Mutations in a Minibinder Directed at a PemK-like Toxin

The target is the PemK-like, MazF-like toxin of a type II toxin-antitoxin system from Salimicrobium.

Target sequence: MQVGHLYELLFPYEEKQGGSRRPVFILAVNTEQHNALGLKITHSGPTYNHPYRYRVQDWSHANLDEGSHIQYDRYKRYDNQTLRSRGVLSERDYREIARLFTRYHLL

Starting binder sequence: MSMKERIARIVSKNLRGKNTEEVRQKLEIYDMIYNGGYPHFAEYFSKEELKYARELIEKKLKVMEKIDGSSSSSSSSSQ

Backbone model:
């Protein structure tokens, strides 16, 4: 998997067992430990219960639909796999999601 | 103003009020960023800063794991 790319992956449900296959954005890849950090793509925007969603600005560039959002308060660790990329975020979208993730989790 | 002081404040703020599993999750994030190939995180943290942050969190986690173990075994050796 490649940093900044999107893949179809299983992402766990928040409130029940299991998950759904959906677009997942790869924020970081650890090549030594063969894993990656993934953030869910959703069509639902921020709500009072789920405020931590970033609206992708260059959605067409990323092969996403208008109204696609990245949820940055949750993440999933994935084993690094050789998968076909389904898209890549624009530089400005990647920069902004990295900022939001950093502020939420690391600052 | 020093790098170590800045990182220590950030880590202390990030770990405040967190339980052992939450601290373990924080260590995981820092570890993945440290080992990742994403240049945009370099705008916020240098490799040296991330290394130091990981060291601080690892120290804190070891202490917290000892406390959790001690609490659960508080009566084990006195019997």
């Amino acid at each position: 998997m490649q940093v900044g790319h999107l893949y179809e992956l299983l992402f766990p449900y928040e409130e029940k067992q299991g998950g759904s296959r959906r677009p997942v954005f790869i924020l970081a890849v650890n090549t030594e430990q063969h894993n990656a950090l993934g953030l869910k793509i959703t069509h639902s925007g921020p709500t009072y219960n789920h405020p931590y969603r970033y609206r992708v600005q260059d959605w067409s560039h990323a092969n996403l639909d208008e109204g696609s959002h990245i949820q940055y308060d949750r993440y999933k660790r994935y084993d690094n796999q050789t998968l076909r990329s389904r898209g890549v975020l624009s530089e400005r979208d990647y920069r902004e999601i990295a900022r939001l993730f950093t502020r939420y989790h690391l600052l | 103003m020093s790098m170590k002081e800045r990182i220590a404040r950030i880590v202390s703020k990030n770990l405040r009020g967190k339980n052992t599993e939450e601290v373990r999750q924080k260590l995981e994030i820092y570890d993945m960023i440290y080992n990742g190939g994403y240049p945009h995180f370099a705008e916020y943290f240098s490799k040296e800063e991330l290394k130091y942050a990981r060291e601080l969190i690892e120290k804190k986690l070891k202490v917290m794991e000892k406390i959790d173990g001690s609490s659960s075994s508080s009566s084990s050796s006195s019997q």

All structures and all gains or losses in binding described here are computed, and none has been checked by experiment.

The first round puts leucine in place of the binder's Lys26, asparagine in place of Met32 and proline in place of His40. Predicted affinity increases greatly. In the second helix, Met32 lay against target Asn35, Ala36, Leu37 and Arg77, whereas Asn32 hydrogen-bonds to target Asn30 and Asn35, plausibly a better match for these amides. Leu26 gives up the lysine's bond to the backbone of target His105, and Pro40, in the third helix, keeps contact with target Tyr94 but not Arg95. The binder shifts, and its Lys13 and Asn14 gain bonds to the backbone of target Leu107 and His105, respectively. No mutation can be credited alone, and all three enter the parent, the best design so far.

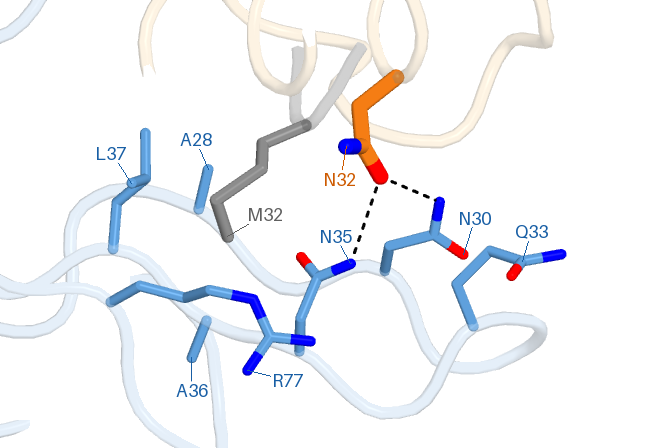
Asparagine in place of Met32 near target Asn30, Asn35 and Leu37, with the old side chain gray, the new one orange and target residues blue. The close-ups each come from a single predicted structure, whose polar contacts are dashed; the text follows the consensus of the predictions, so the two can differ.

With methionine in place of Ile10, isoleucine in place of Lys13 and tyrosine in place of Phe41, the second round yields a poorer predicted binder, and the parent stands. Met10 still meets target Leu107, but Ile13 cannot make the lysine's bond to that residue's backbone. Phe41, in the third helix, contacted target Leu27, Phe101 and Leu106; tyrosine retains only Leu106, perhaps because its hydroxyl suits this nonpolar patch badly.

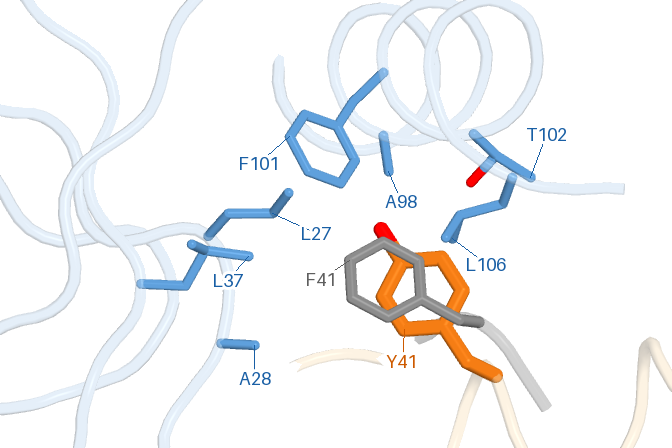
Tyrosine in place of Phe41, with target Leu27, Phe101 and Leu106.

Round three tests lysine in place of Asn14 and serine in place of Glu28. Predicted affinity decreases sharply. From the first helix, Asn14 bonded to the backbone of target His105 and Leu106; in a shifted pose, the longer lysine lies along these residues and bonds to Leu107 instead. Ser28, in the second helix, hydrogen-bonds to target Arg77 but lacks the charge for the glutamate's salt bridge. Either change may be costly, and neither is kept.

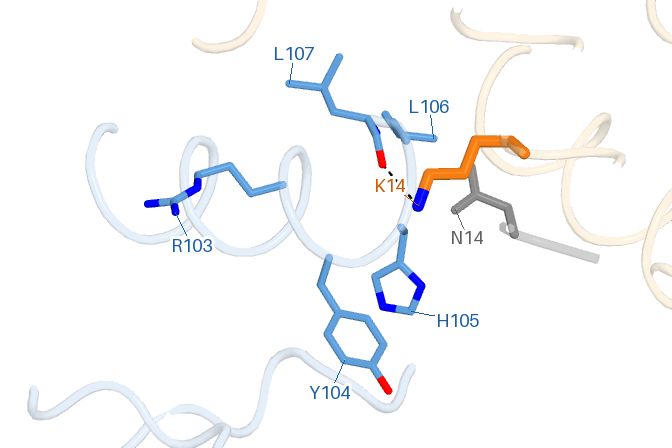
Lysine in place of Asn14, with target His105, Leu106 and Leu107.

Aspartate in place of Asn14 and lysine in place of Leu26 make the fourth design a much poorer predicted binder, leaving the parent unchanged. Asp14 only grazes target His105, and binder Lys13 loses its backbone bond. Position 26 is marginal to the interface with either residue, so suspicion falls on aspartate, which matches asparagine in size but cannot donate hydrogen bonds to backbone carbonyls.

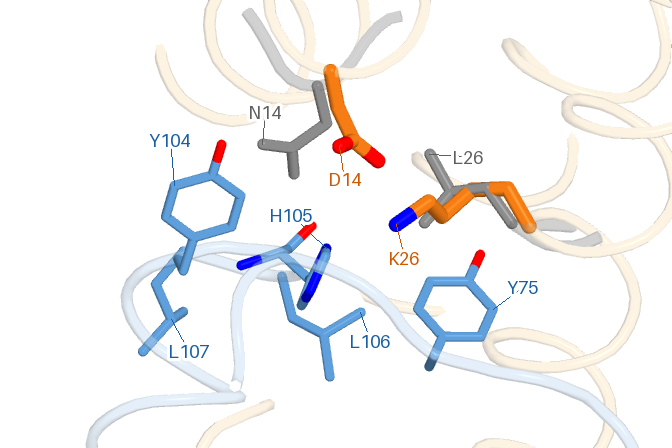
Aspartate in place of Asn14 and lysine in place of Leu26, with target Tyr75, His105 and Leu106.

In round five, leucine replaces Glu28 and methionine replaces Phe41. Predicted affinity decreases steeply, and the pair is discarded. The binder cannot be placed reliably, so its new contacts are unknown. Losing both the charge partner of target Arg77 and the ring against target Leu27, Phe101 and Leu106 is a reasonable explanation.

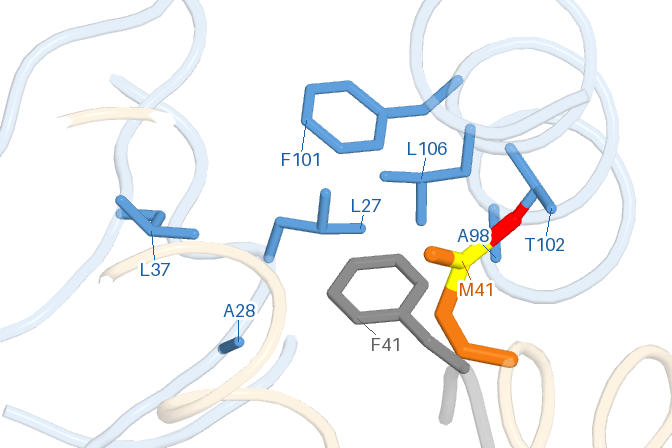
Methionine in place of Phe41, with target Leu27, Phe101 and Leu106.

The sixth round, with glutamate in place of Leu26 and glutamine in place of Asn32, gives a far poorer predicted binder and is not carried forward. Its placement is also uncertain. Glutamine's extra methylene might carry the amide out of register with target Asn30 and Asn35, although the new charge near target Tyr75 and Leu106 could also be responsible.

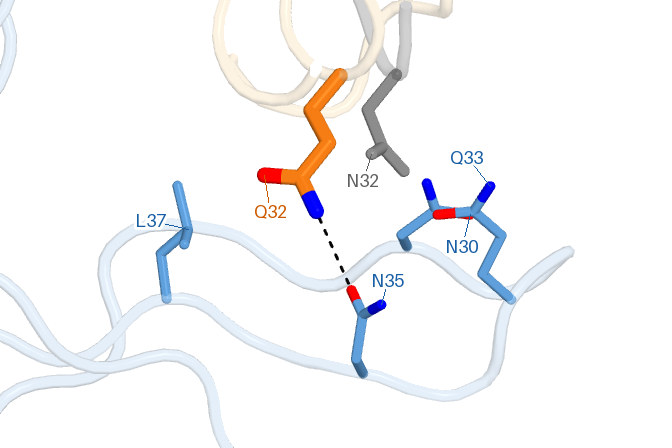
Glutamine in place of Asn32, with target Asn30 and Asn35.

Round seven introduces valine in place of Tyr38 and glutamate in place of Phe45, both in binder loops. The decrease in predicted affinity is large, and the parent is retained. Tyr38 covered target Ala28, Val29, Asn30 and Leu37 and hydrogen-bonded to Asn35; the small valine merely brushes target Leu27, Ala28, Tyr94 and Ala98 as the binder moves. Glu45 abandons the phenylalanine's contact with target Leu106 and Leu107, as might be expected of a charge facing leucines.

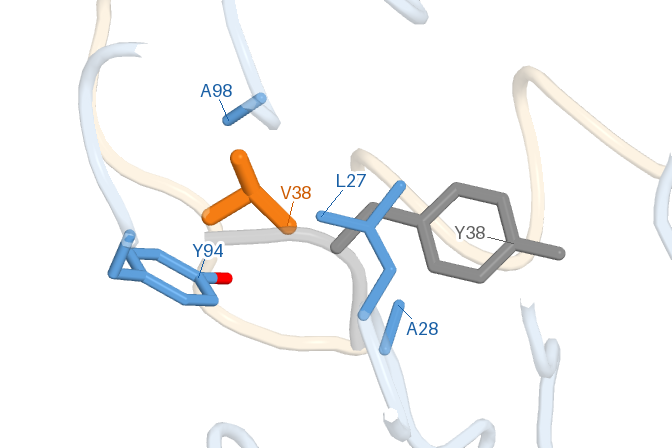
Valine in place of Tyr38, with target Leu27, Ala28, Tyr94 and Ala98 and the old binder laid onto the new pose.

When methionine takes the place of Tyr30 and asparagine that of Tyr38 in round eight, predicted affinity decreases markedly, and the design is dropped. No dependable pose emerges. In the parent, Tyr30 of the second helix rests on target Leu106 and bonds to its backbone, while Tyr38 spans the strand around target Val29. Neither replacement is likely to reproduce a tyrosine's combination of broad surface and distant hydroxyl.

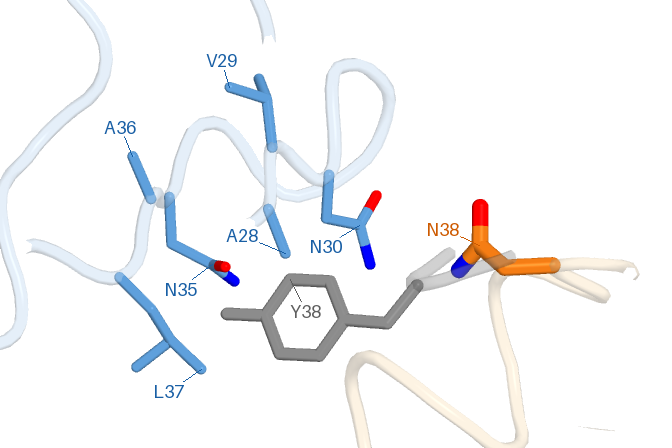
Asparagine in place of Tyr38, laid onto the parent's pose beside target Ala28, Val29, Asn30 and Asn35.

Round nine places glutamine at Glu22 in the second helix and aspartate at Ser76 in the binder's tail. The result is a better predicted binder and becomes the parent. Neither position touches the target consistently before or after, so the contacts do not explain the gain.

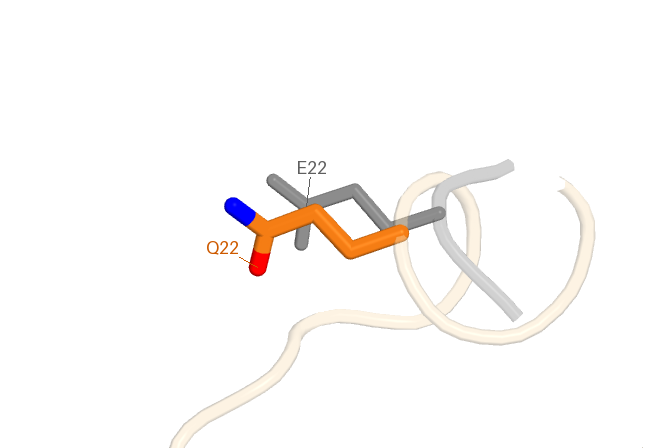
Glutamine in place of Glu22, with no target residue near enough to be drawn.

Asparagine in place of Glu21 and isoleucine in place of Phe41 follow in round ten. Predicted affinity decreases greatly, and both are rejected. Position 21 stays clear of the target. Phe41 reached target Leu27, Leu37, Phe101 and Leu106 in this parent, but isoleucine only skims Thr102 and Leu106. The pose moves, and binder Asn14 and Tyr30 lose their backbone bonds to target His105 and Leu106, respectively. Hydrophobicity alone appears insufficient without the ring's shape and reach.

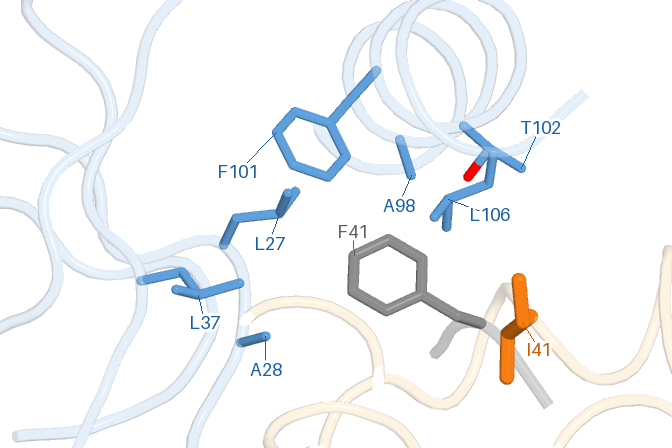
Isoleucine in place of Phe41, with target Leu27, Phe101, Thr102 and Leu106.

The eleventh round alters the second helix, with glutamate in place of Gln25, asparagine in place of Ile29 and arginine in place of Asn32. This is a much poorer predicted binder, and it is set aside. Its pose is too uncertain to read. Ile29 sat among target Leu37, Tyr75, Phe101 and Leu106, where an amide would probably be poorly accommodated. The mutations also add charge where Gln25 met target Tyr75 and where Asn32 bonded to the target's asparagines.

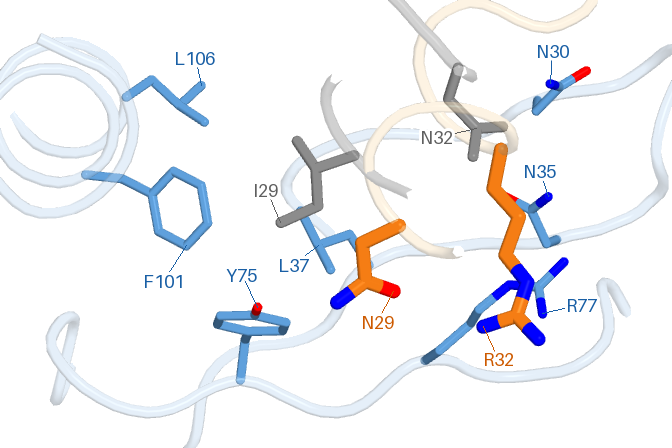
Asparagine in place of Ile29 and arginine in place of Asn32, laid onto the parent's pose near target Asn30, Asn35, Leu37 and Phe101.

Round twelve combines asparagine in place of Glu21 with methionine in place of Glu28. Predicted affinity decreases heavily, so the parent remains. Met28 lies against target Tyr75 and Arg77 but cannot form a salt bridge, and in the altered pose binder Asn32 loses its bond to target Asn30. Since position 21 makes no lasting contact, the missing charge at 28 is the likelier cause.

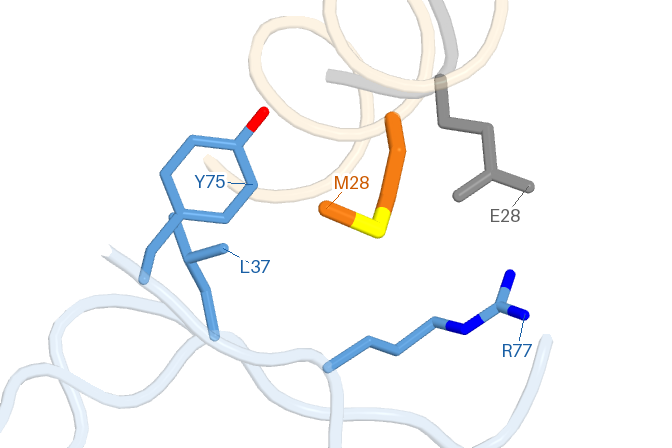
Methionine in place of Glu28, with target Leu37, Tyr75 and Arg77.

In round thirteen, glycine in place of Gln25 accompanies methionine in place of Glu28. The design is a far poorer predicted binder and is not adopted. Glycine has no side chain to lay on target Tyr75 and may loosen the helix. The binder resettles, with Met28 spread across the target strands from Ala28 to Leu37 and binder Glu21 taking over the salt bridge to target Arg77, while Asn32 loses its bonds to the target's asparagines. Broad new contact apparently does not compensate for the disrupted arrangement.

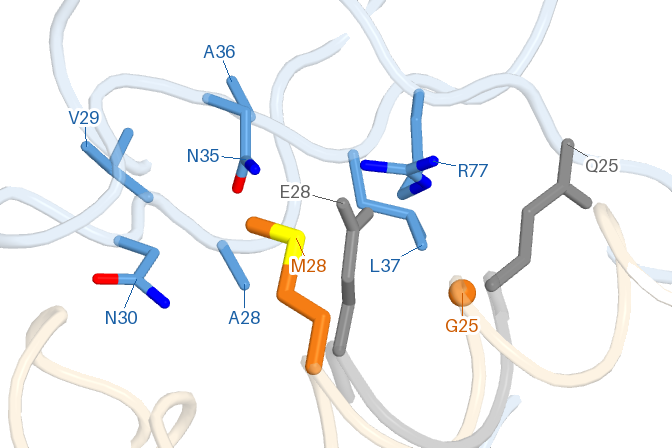
Methionine in place of Glu28 and glycine in place of Gln25, with target Asn30, Asn35, Leu37 and Arg77 and the old binder laid onto the new pose.

Alanine in place of Ile33 and methionine in place of Phe41 are examined in round fourteen. There is a large decrease in predicted affinity, and neither is retained. Ile33, in the second helix, had only a glancing contact with target Leu106, which alanine loses. Met41 keeps only Leu106 of the ring's partners, and binder Tyr38 moves toward target Leu27, Ala98 and Thr102. The smaller side chains may leave this patch underfilled, encouraging the shift that costs Asn32 its hydrogen bonds.

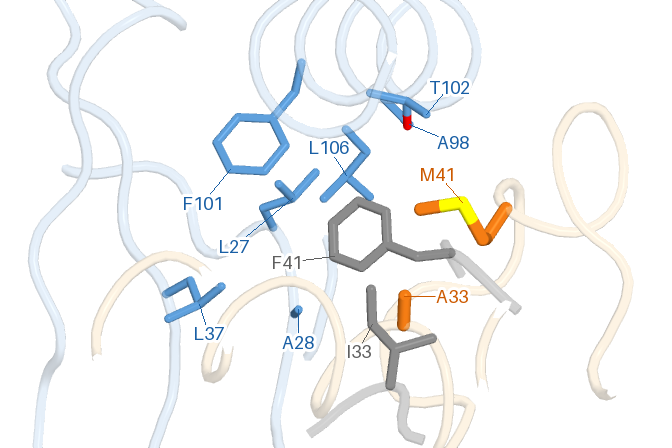
Methionine in place of Phe41 and alanine in place of Ile33, with target Leu27, Phe101 and Leu106.

Round fifteen has tyrosine in place of Pro40, methionine in place of Phe41 and glutamate in place of Tyr52. Predicted affinity decreases, and the parent is kept. Tyr40 extends the proline's contact with target Tyr94 to Arg95 and bonds to Glu91, while position 52, in the fourth helix, stays off the interface. Met41 meets target Leu27, Ala98 and Phe101 but not Leu37 or Leu106, and binder Asn32 loses its bond to target Asn35. The gains along the target helix seem not to repay these losses.

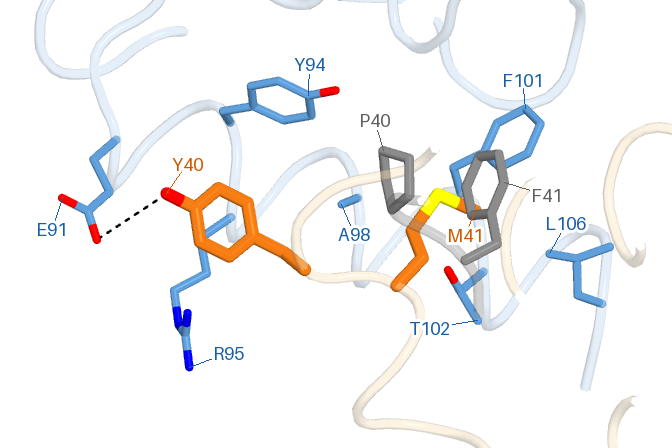
Methionine in place of Phe41 and tyrosine in place of Pro40, with target Glu91, Tyr94, Arg95 and Phe101.

With phenylalanine in place of Lys13, isoleucine in place of Asn14 and asparagine in place of Phe41, round sixteen produces a much poorer predicted binder, which is discarded. No trustworthy complex is obtained. The mutations plausibly invert the chemistry required, offering nonpolar side chains to the backbone of target His105 to Leu107 and an amide to the hydrophobic patch at target Phe101.

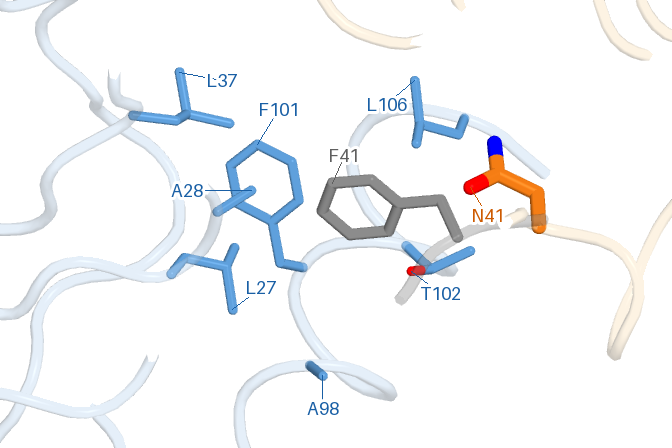
Asparagine in place of Phe41, laid onto the parent's pose beside target Leu27, Phe101 and Leu106.

Round seventeen substitutes phenylalanine for Tyr30, threonine for Asn32 and isoleucine for Phe41. Predicted affinity decreases sharply, and the parent holds. Phe30 still rests on target Leu106 but has no hydroxyl to bond to its backbone. Thr32 keeps the bond to target Asn35 but not Asn30, and Ile41 again makes only faint contact. The binder shifts, and its first helix loses bonds to target Leu106 and Leu107, suggesting that even conservative changes can unseat it when combined.

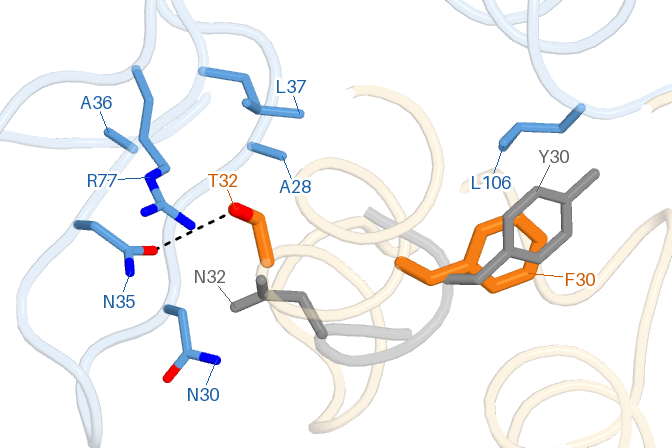
Threonine in place of Asn32 and phenylalanine in place of Tyr30, with target Asn30, Asn35 and Leu106.

Serine in place of Tyr30 and leucine in place of Tyr38 make the eighteenth design a far poorer predicted binder, and it is not taken up. Its position on the target is unresolved. Serine is probably too short to reach the backbone of target Leu106, and leucine cannot hydrogen-bond to target Asn35.

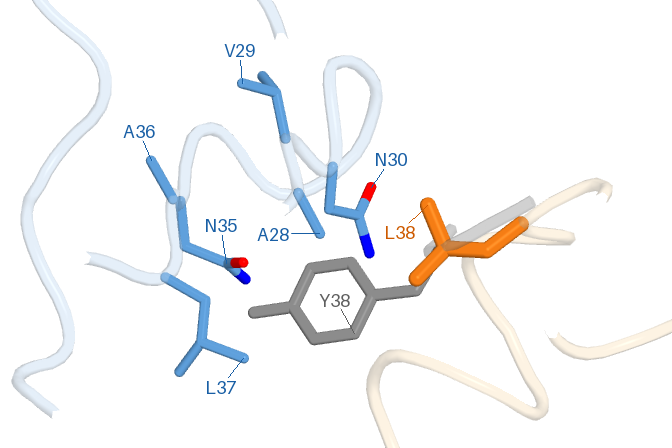
Leucine in place of Tyr38, laid onto the parent's pose beside target Val29, Asn30, Asn35 and Leu37.

The best design overall is that of round nine, carrying Gln22, Leu26, Asn32, Pro40 and Asp76. It is a far better predicted binder than the starting design, and its interface is modelled with confidence.

Final binder sequence: MSMKERIARIVSKNLRGKNTEQVRQLLEIYDNIYNGGYPPFAEYFSKEELKYARELIEKKLKVMEKIDGSSSSSSDSSQ

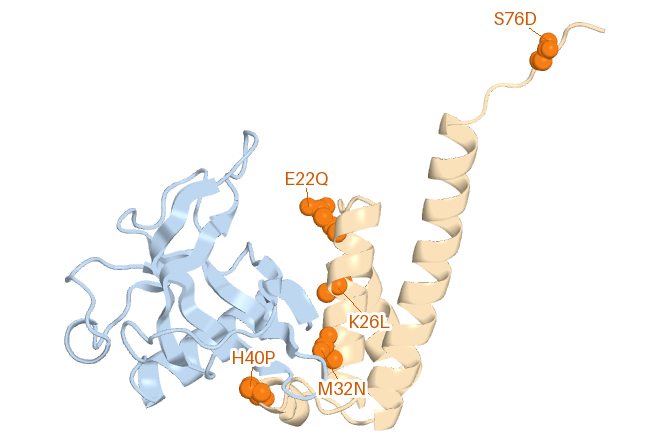
The final complex, with the target pale blue, the binder pale orange and side chains that differ from the start as orange spheres.

Because mutations were always tested in groups, the preferences at single positions remain inferences. The predictions favor a binder that covers the hydrophobic surface of target Leu27, Leu37, Phe101 and Leu106, with phenylalanine at binder position 41 and isoleucine at 29, while Ile10, Tyr44 and Phe45 enclose target Leu107. They favor hydrogen-bond donors facing the backbone of target His105 to Leu107, supplied by binder Lys13, Asn14 and Tyr30. Along the target's strands, they favor a short amide at binder position 32 for Asn30 and Asn35, tyrosine at 38 for both coverage and a bond to Asn35, and glutamate at 28 for Arg77.

The predictions disfavor replacing Phe41, even with tyrosine or another hydrophobic residue, shrinking Tyr30 or Tyr38, removing the charge at 28, and turning polar groups toward the hydrophobic surface. Extra contact elsewhere does not raise predicted affinity in designs that give up these interactions.